Interviewer: The site is a mostly helical surface where hydrophobic side chains lie among charged and polar ones, so a binder must cover the first kind without stranding the second. The target is a DUF721 domain-containing protein from Bacteroidota, and the binder is a nanobody.

Target sequence: MRRNKTITLGEALSDLIREYRLGPGLKEATVIGIWESIAGKVITARTKKTYLKDGVLHIYLTSSVVRNELMMLRESLKAQINSRAGEEVIREIMLH

Starting nanobody: QVQLQESGGGLVQAGGSLRLSCAASGRTDNVYKMGWFRQAPGTEREFVAAIYVDLGISYYADSVKGRFTISIDKAKNTVYLQMNSLKPEDTAVYYCAARVLLASGDAKDYWGQGTQVTVSS

The two are predicted to dock like this:
């Protein structure tokens, strides 16, 4: 109970991942959940599929406008996802 | 189908500060980016700052970096532009813009009517 104070969502997610040594499917769901929370409803509605493989978050978009804009933001998005998770859960984002 | 109402403009001395607001109403559910542009008499409308509504990522024209800050209150559908260290060359009509993603996947921009900012020496 080092955390006799409020912990952040990122700290809680990091502890969960580390403590339980989660399998690829649960880690994937956690990372996708973080992505969708950050991206919001408008962008998520234009997402065909999303998966995590070998540390790369793959995002398939139905809008070339959204894909092109997200391409310019990839490093910021990666930083936000990893920050929210509390550790490096992805090393790269690939937009399709 | 998106209406934008700017406020907060006025007269301020060089070195001063102003905060602009832009409230969005109407069919705002597909607005994904909002921003500010400005136009001085005899010039083209130029980009100032933008923010992605849900992502929260913002970016700025070089001429205002470090002096202007864009922010958003999603609950109020309102974007703000905090303008510090104002210079006479910042004098312009400031326009709010909202970018909507259409069902086709194309984007459409909506514009406010503008608010005057005048920076005197």

Numbering is sequential along each chain, not by an antibody scheme. How do the two meet?

Designer: All structures here, and all verdicts on whether binding rises, falls or holds, are computed rather than measured. The binder's CDR1 and CDR2 reach the target's E69 and hydrophobic helix residues such as I38, I43 and L73. CDR3 runs past the target's R46, S63 and V65. Each variant is compared with the reference, the best design so far.

Interviewer: What does D106->E do in CDR3?

Designer: It is computed to be neutral, so the reference stays. The aspartate only grazes the target's V65, and the glutamate makes no lasting contact, which suggests this position contributes little.

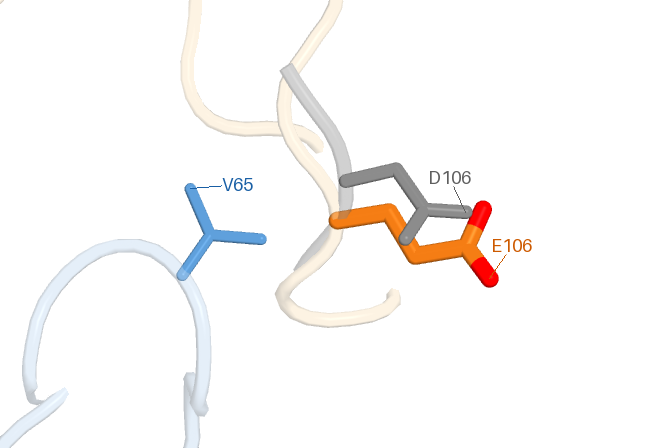
D106->E beside target V65, with the old side chain gray, the new one orange and target residues blue. Throughout, dashed lines are the polar contacts of just the one model drawn; the text counts only contacts that most of the models share.

Interviewer: And L101->Y, in the same loop?

Designer: That is computed to be unfavorable. Leucine rests against the target's V42, R46 and V66, while the tyrosine variant has no reliably predicted binding mode. A rigid ring may be too bulky there.

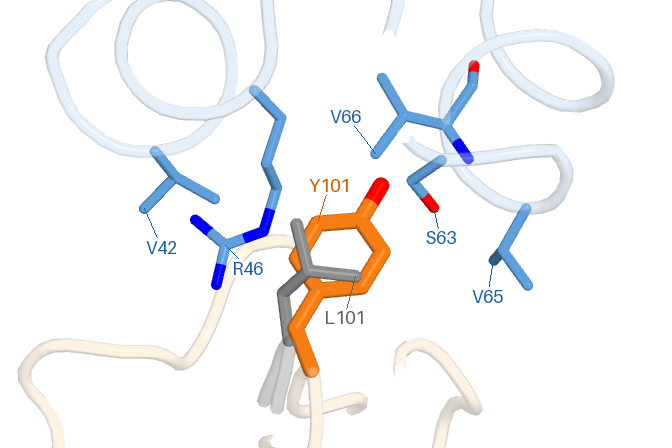
L101->Y with target V42, R46, S63, V65 and V66.

Interviewer: How about A107->W?

Designer: The computed effect is unfavorable. The binder's alanine sits against the target's V65, and with tryptophan the placement of the nanobody becomes uncertain. There is probably too little room for an indole.

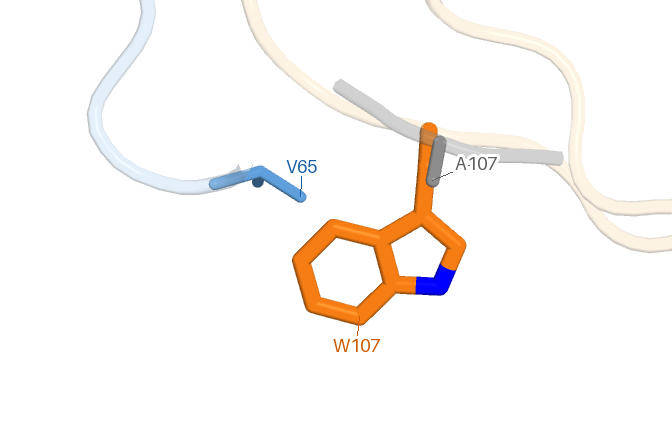
A107->W beside target V65.

Interviewer: What of D29->I + Y52->K, in CDR1 and CDR2?

Designer: The pair is computed to be strongly unfavorable. The binder's D29 only brushes the target's V42, but Y52 hydrogen-bonds to the target's E69 and lies against it and L73. The variant yields no dependable complex. Losing the ring is a plausible cause, though the mutations cannot be separated.

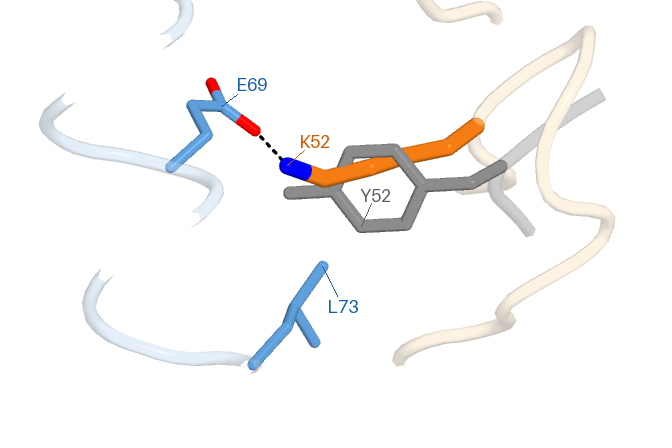
Y52->K with target E69 and L73.

Interviewer: Back in CDR3, what happens with G105->D?

Designer: It is computed to be strongly favorable and becomes the reference. Glycine offers only a backbone hydrogen bond to the target's S63. Aspartate nestles against S63 and hydrogen-bonds to both S63 and S64, including the S64 backbone. A short carboxylate suits hydroxyl and amide donors where a helix begins, which likely explains the gain. The binder's L101 also shifts from target V66 to V65.

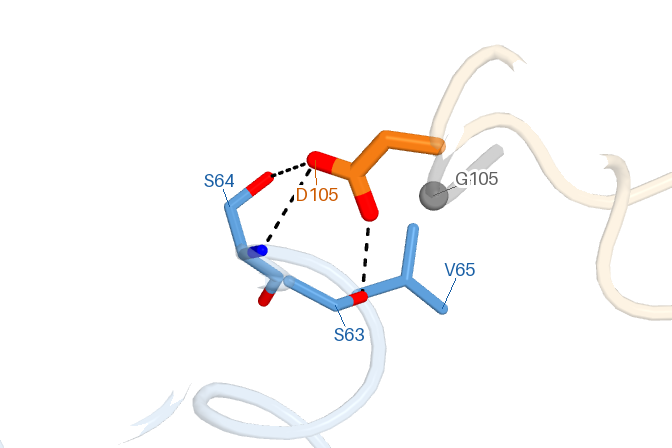
G105->D with target S63, S64 and V65.

Interviewer: From there, L101->E + D105->G?

Designer: Strongly unfavorable, by computation, and no trustworthy pose emerges. The variant gives up the aspartate's bonds to the target serines and puts a charge where leucine meets the target's V42, R46 and V65. Either could hurt.

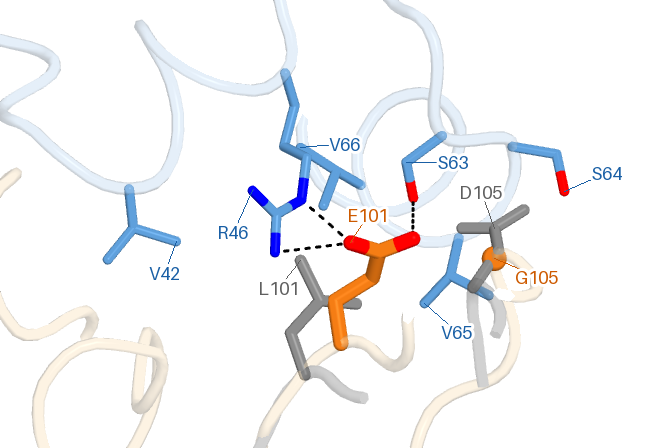
L101->E + D105->G with target V42, R46, S63, S64, V65 and V66.

Interviewer: What does Y32->W do in CDR1?

Designer: This mutation is computed to be favorable and joins D105 in the reference. Tyrosine touches the target's V42 and E69 and hydrogen-bonds to E69. Tryptophan keeps that bond, leaves V42, and reaches I43, V66 and L70. The binder's D54 also gains hydrogen bonds to the target backbone at K41 and V42. Better hydrophobic coverage and those new bonds may both contribute.

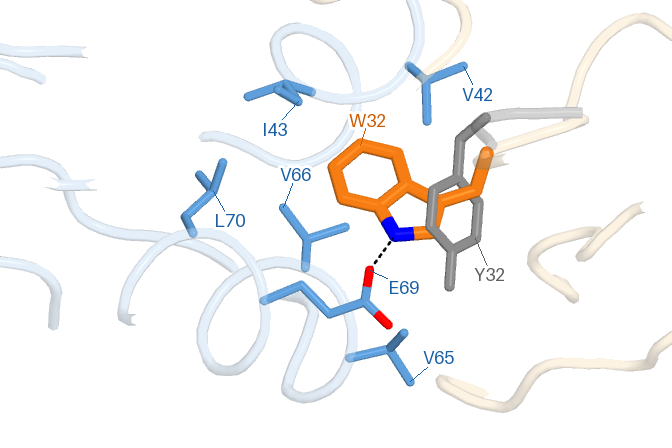
Y32->W with target V42, I43, V65, V66, E69 and L70.

Interviewer: And L55->M in CDR2?

Designer: Methionine is computed to be unfavorable. Leucine covers the target's I38, A39 and I43, whereas methionine trades I38 for L70. A flexible, unbranched chain may fill this patch less snugly.

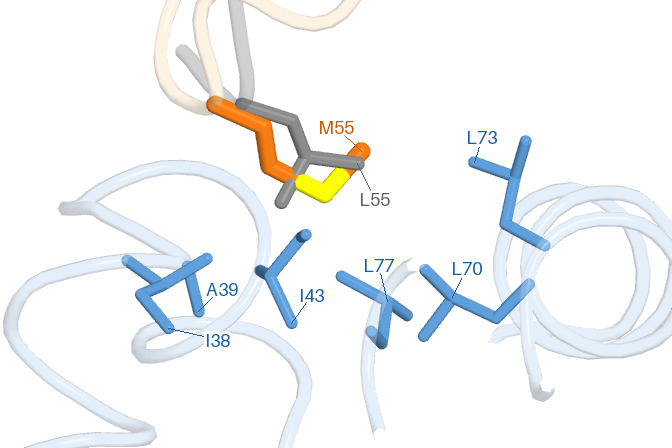
L55->M with target I38, A39, I43, L70, L73 and L77.

Interviewer: Where does Y52->W land?

Designer: It is computed to make no real difference, and tyrosine stays. Both rings hydrogen-bond to the target's E69 and rest on E69 and L73, so either aromatic donor seems to serve.

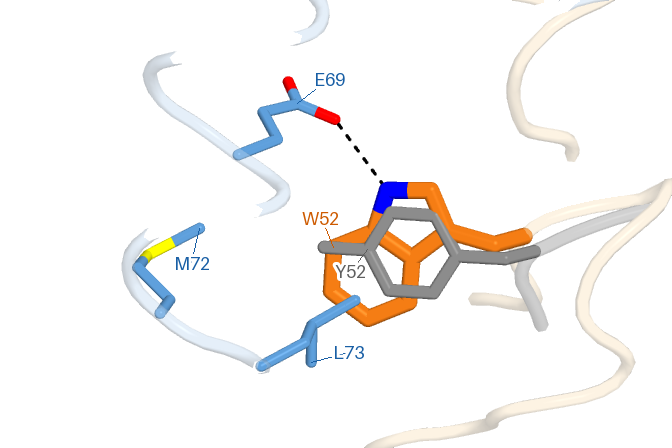
Y52->W with target E69, M72 and L73.

Interviewer: What about K33->Y in CDR1?

Designer: The change is computed to be strongly unfavorable. Lysine forms a salt bridge with the target's E69, and with tyrosine the model finds no convincing arrangement. That glutamate probably needs a positive partner here.

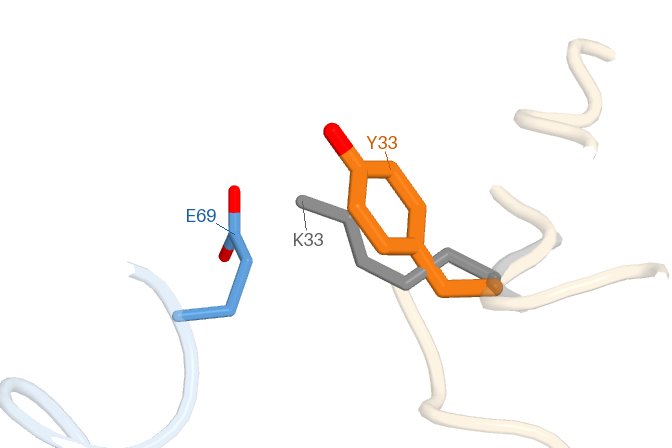
K33->Y beside target E69.

Interviewer: How does D105->Y compare?

Designer: It is computed to be unfavorable. Tyrosine still touches the target's S64 but loses the aspartate's hydrogen bonds to it and the contact with S63. The binder's S104 picks up a backbone-to-backbone bond with S64, apparently too little to compensate.

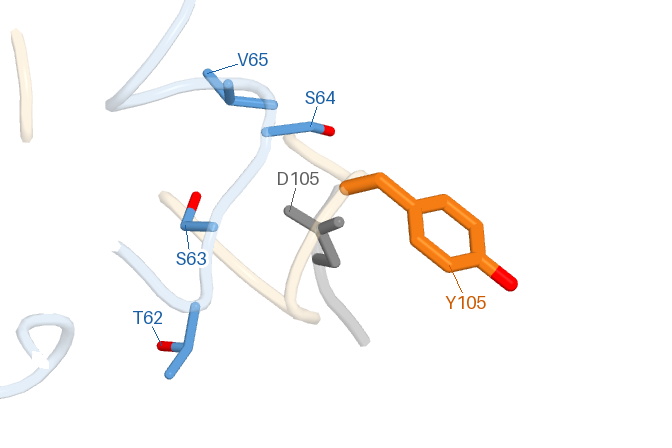
D105->Y with target T62, S63, S64 and V65.

Interviewer: And D54->Y + L101->E?

Designer: Together they are computed to be strongly unfavorable, with no credible docking. They remove the aspartate that bonds to the target backbone at K41 and V42, and the leucine lying on V42, R46 and V65. Glutamate at binder position 101 never appears alone, so its share is unknown.

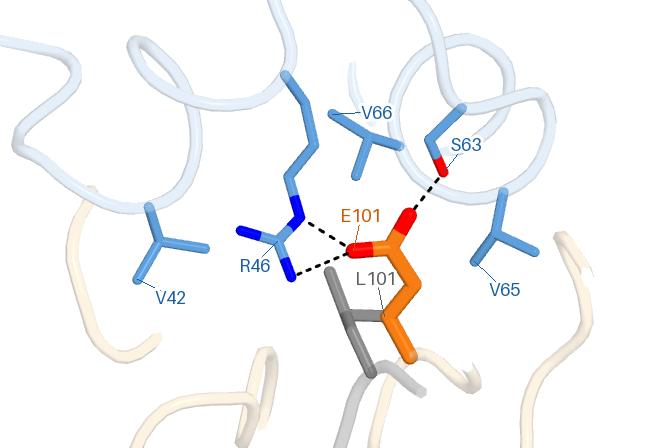
L101->E with target V42, R46, S63, V65 and V66.

Interviewer: What does L101->A do by itself?

Designer: Alanine is computed to be unfavorable. It touches the target's R46 and bonds to it through the backbone, but no longer reaches V42 or V65, although the binder's A107 picks up V65. Taken with the tyrosine result, this suggests a space sized for a medium aliphatic chain.

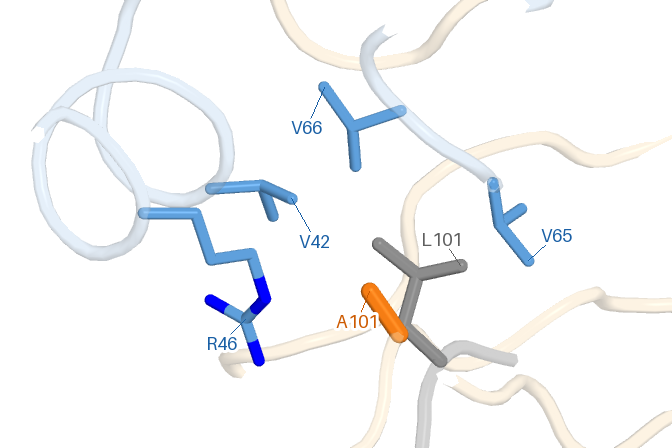
L101->A with target V42, R46, V65 and V66.

Interviewer: What is the verdict on L55->F?

Designer: It is computed to be strongly unfavorable. The ring keeps leucine's contacts, adds the target's W35, L70, L73 and L77, and its backbone bonds to Q80. Yet the binder's D54 loses its bonds to the target backbone, and W32 loses target V66. The ring may push its neighbors out of place, so touching more residues need not help.

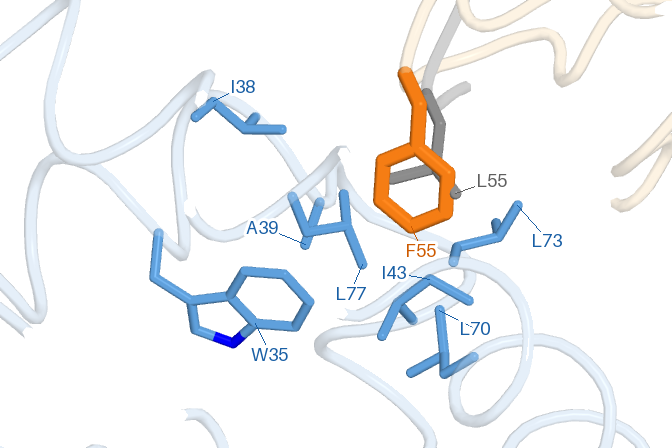
L55->F with target W35, I38, A39, I43, L70, L73 and L77.

Interviewer: And K33->R?

Designer: The computed effect is neutral, so lysine remains. Arginine forms the same salt bridge with the target's E69, suggesting that charge matters more than the group carrying it.

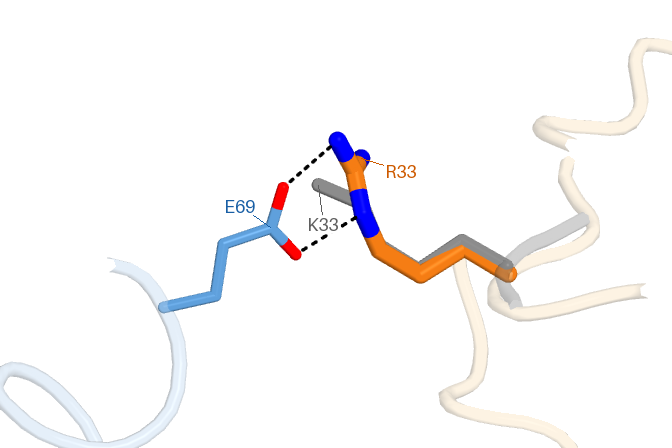
K33->R beside target E69.

Interviewer: How does L55->P fare?

Designer: Proline is computed to be strongly unfavorable. It keeps the target's I38 and gains L77, but loses A39 and I43. The binder's I57 gains target S76, while hydrogen bonds vanish from binder N30 to target R46, W32 to E69, and D54 to the K41 backbone. Proline's constrained backbone may reshape the loop.

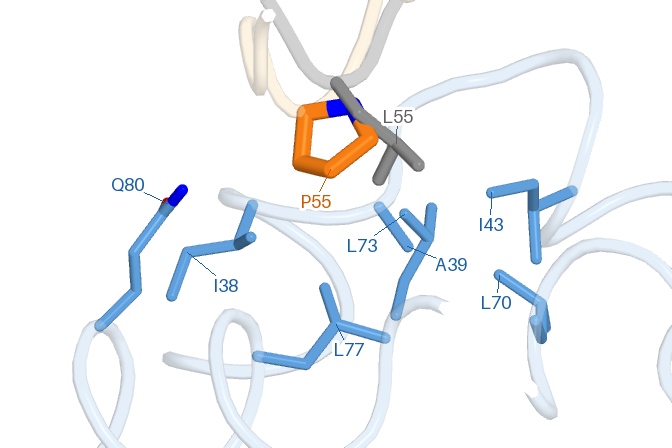
L55->P with target I38, A39, I43, L70, L73, L77 and Q80.

Interviewer: What about W32->L + L55->I?

Designer: The combination is computed to be favorable and becomes the reference. The binder's L32 keeps the target's I43 and E69, but gives up V66, L70 and the hydrogen bond to E69. Its I55 holds the target's I38, A39 and I43 and adds L77. Elsewhere, binder I57 gains target Q80, L101 regains V66, and A107 gains V65. The surfaces may settle together better, but neither mutation can be credited alone.

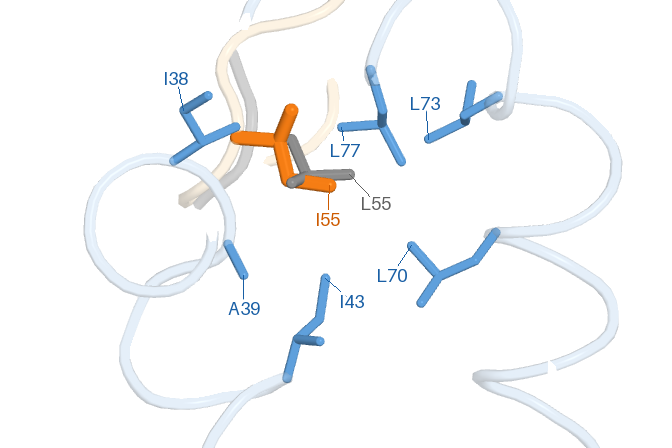
L55->I with target I38, A39, I43, L70, L73 and L77.

Interviewer: Which design is best overall?

Designer: That last one, carrying Y32->L + L55->I + G105->D relative to the start. It is computed to be much more favorable than the starting nanobody, with a confidently predicted interface.

Final nanobody: QVQLQESGGGLVQAGGSLRLSCAASGRTDNVLKMGWFRQAPGTEREFVAAIYVDIGISYYADSVKGRFTISIDKAKNTVYLQMNSLKPEDTAVYYCAARVLLASDDAKDYWGQGTQVTVSS

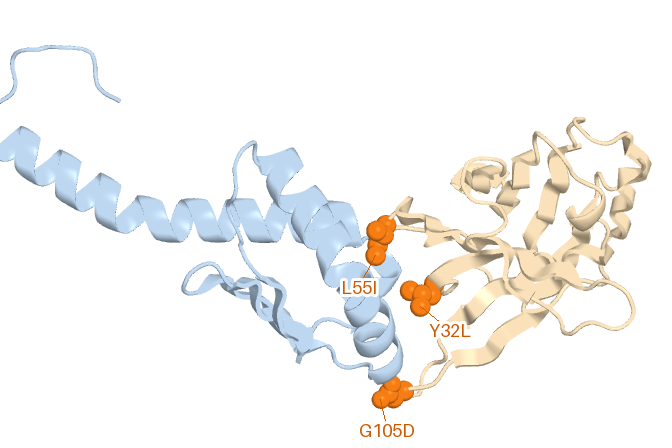
The final complex, with the target pale blue, the binder pale orange and side chains that differ from the start as orange spheres.

Interviewer: So what does this target want from a binder?

Designer: The predictions favor surrounding the target's E69 with a positive residue at binder position 33, an aromatic hydrogen-bond donor at 52, and the salt bridge from R99, which no variant changes. They favor aspartate at binder position 105 for the target's S63 and S64, and the best design keeps D54 bonded to the target backbone at K41 and V42.

For the hydrophobic surface, they favor branched aliphatic binder residues: leucine at 101, and leucine or isoleucine at 55. At 32, tryptophan is preferred to tyrosine, and leucine does well when paired with I55. They argue against large rings at 55, 101, 105 and 107, methionine or proline at 55, trimming 101 to alanine, and any extra bulk that costs neighboring hydrogen bonds.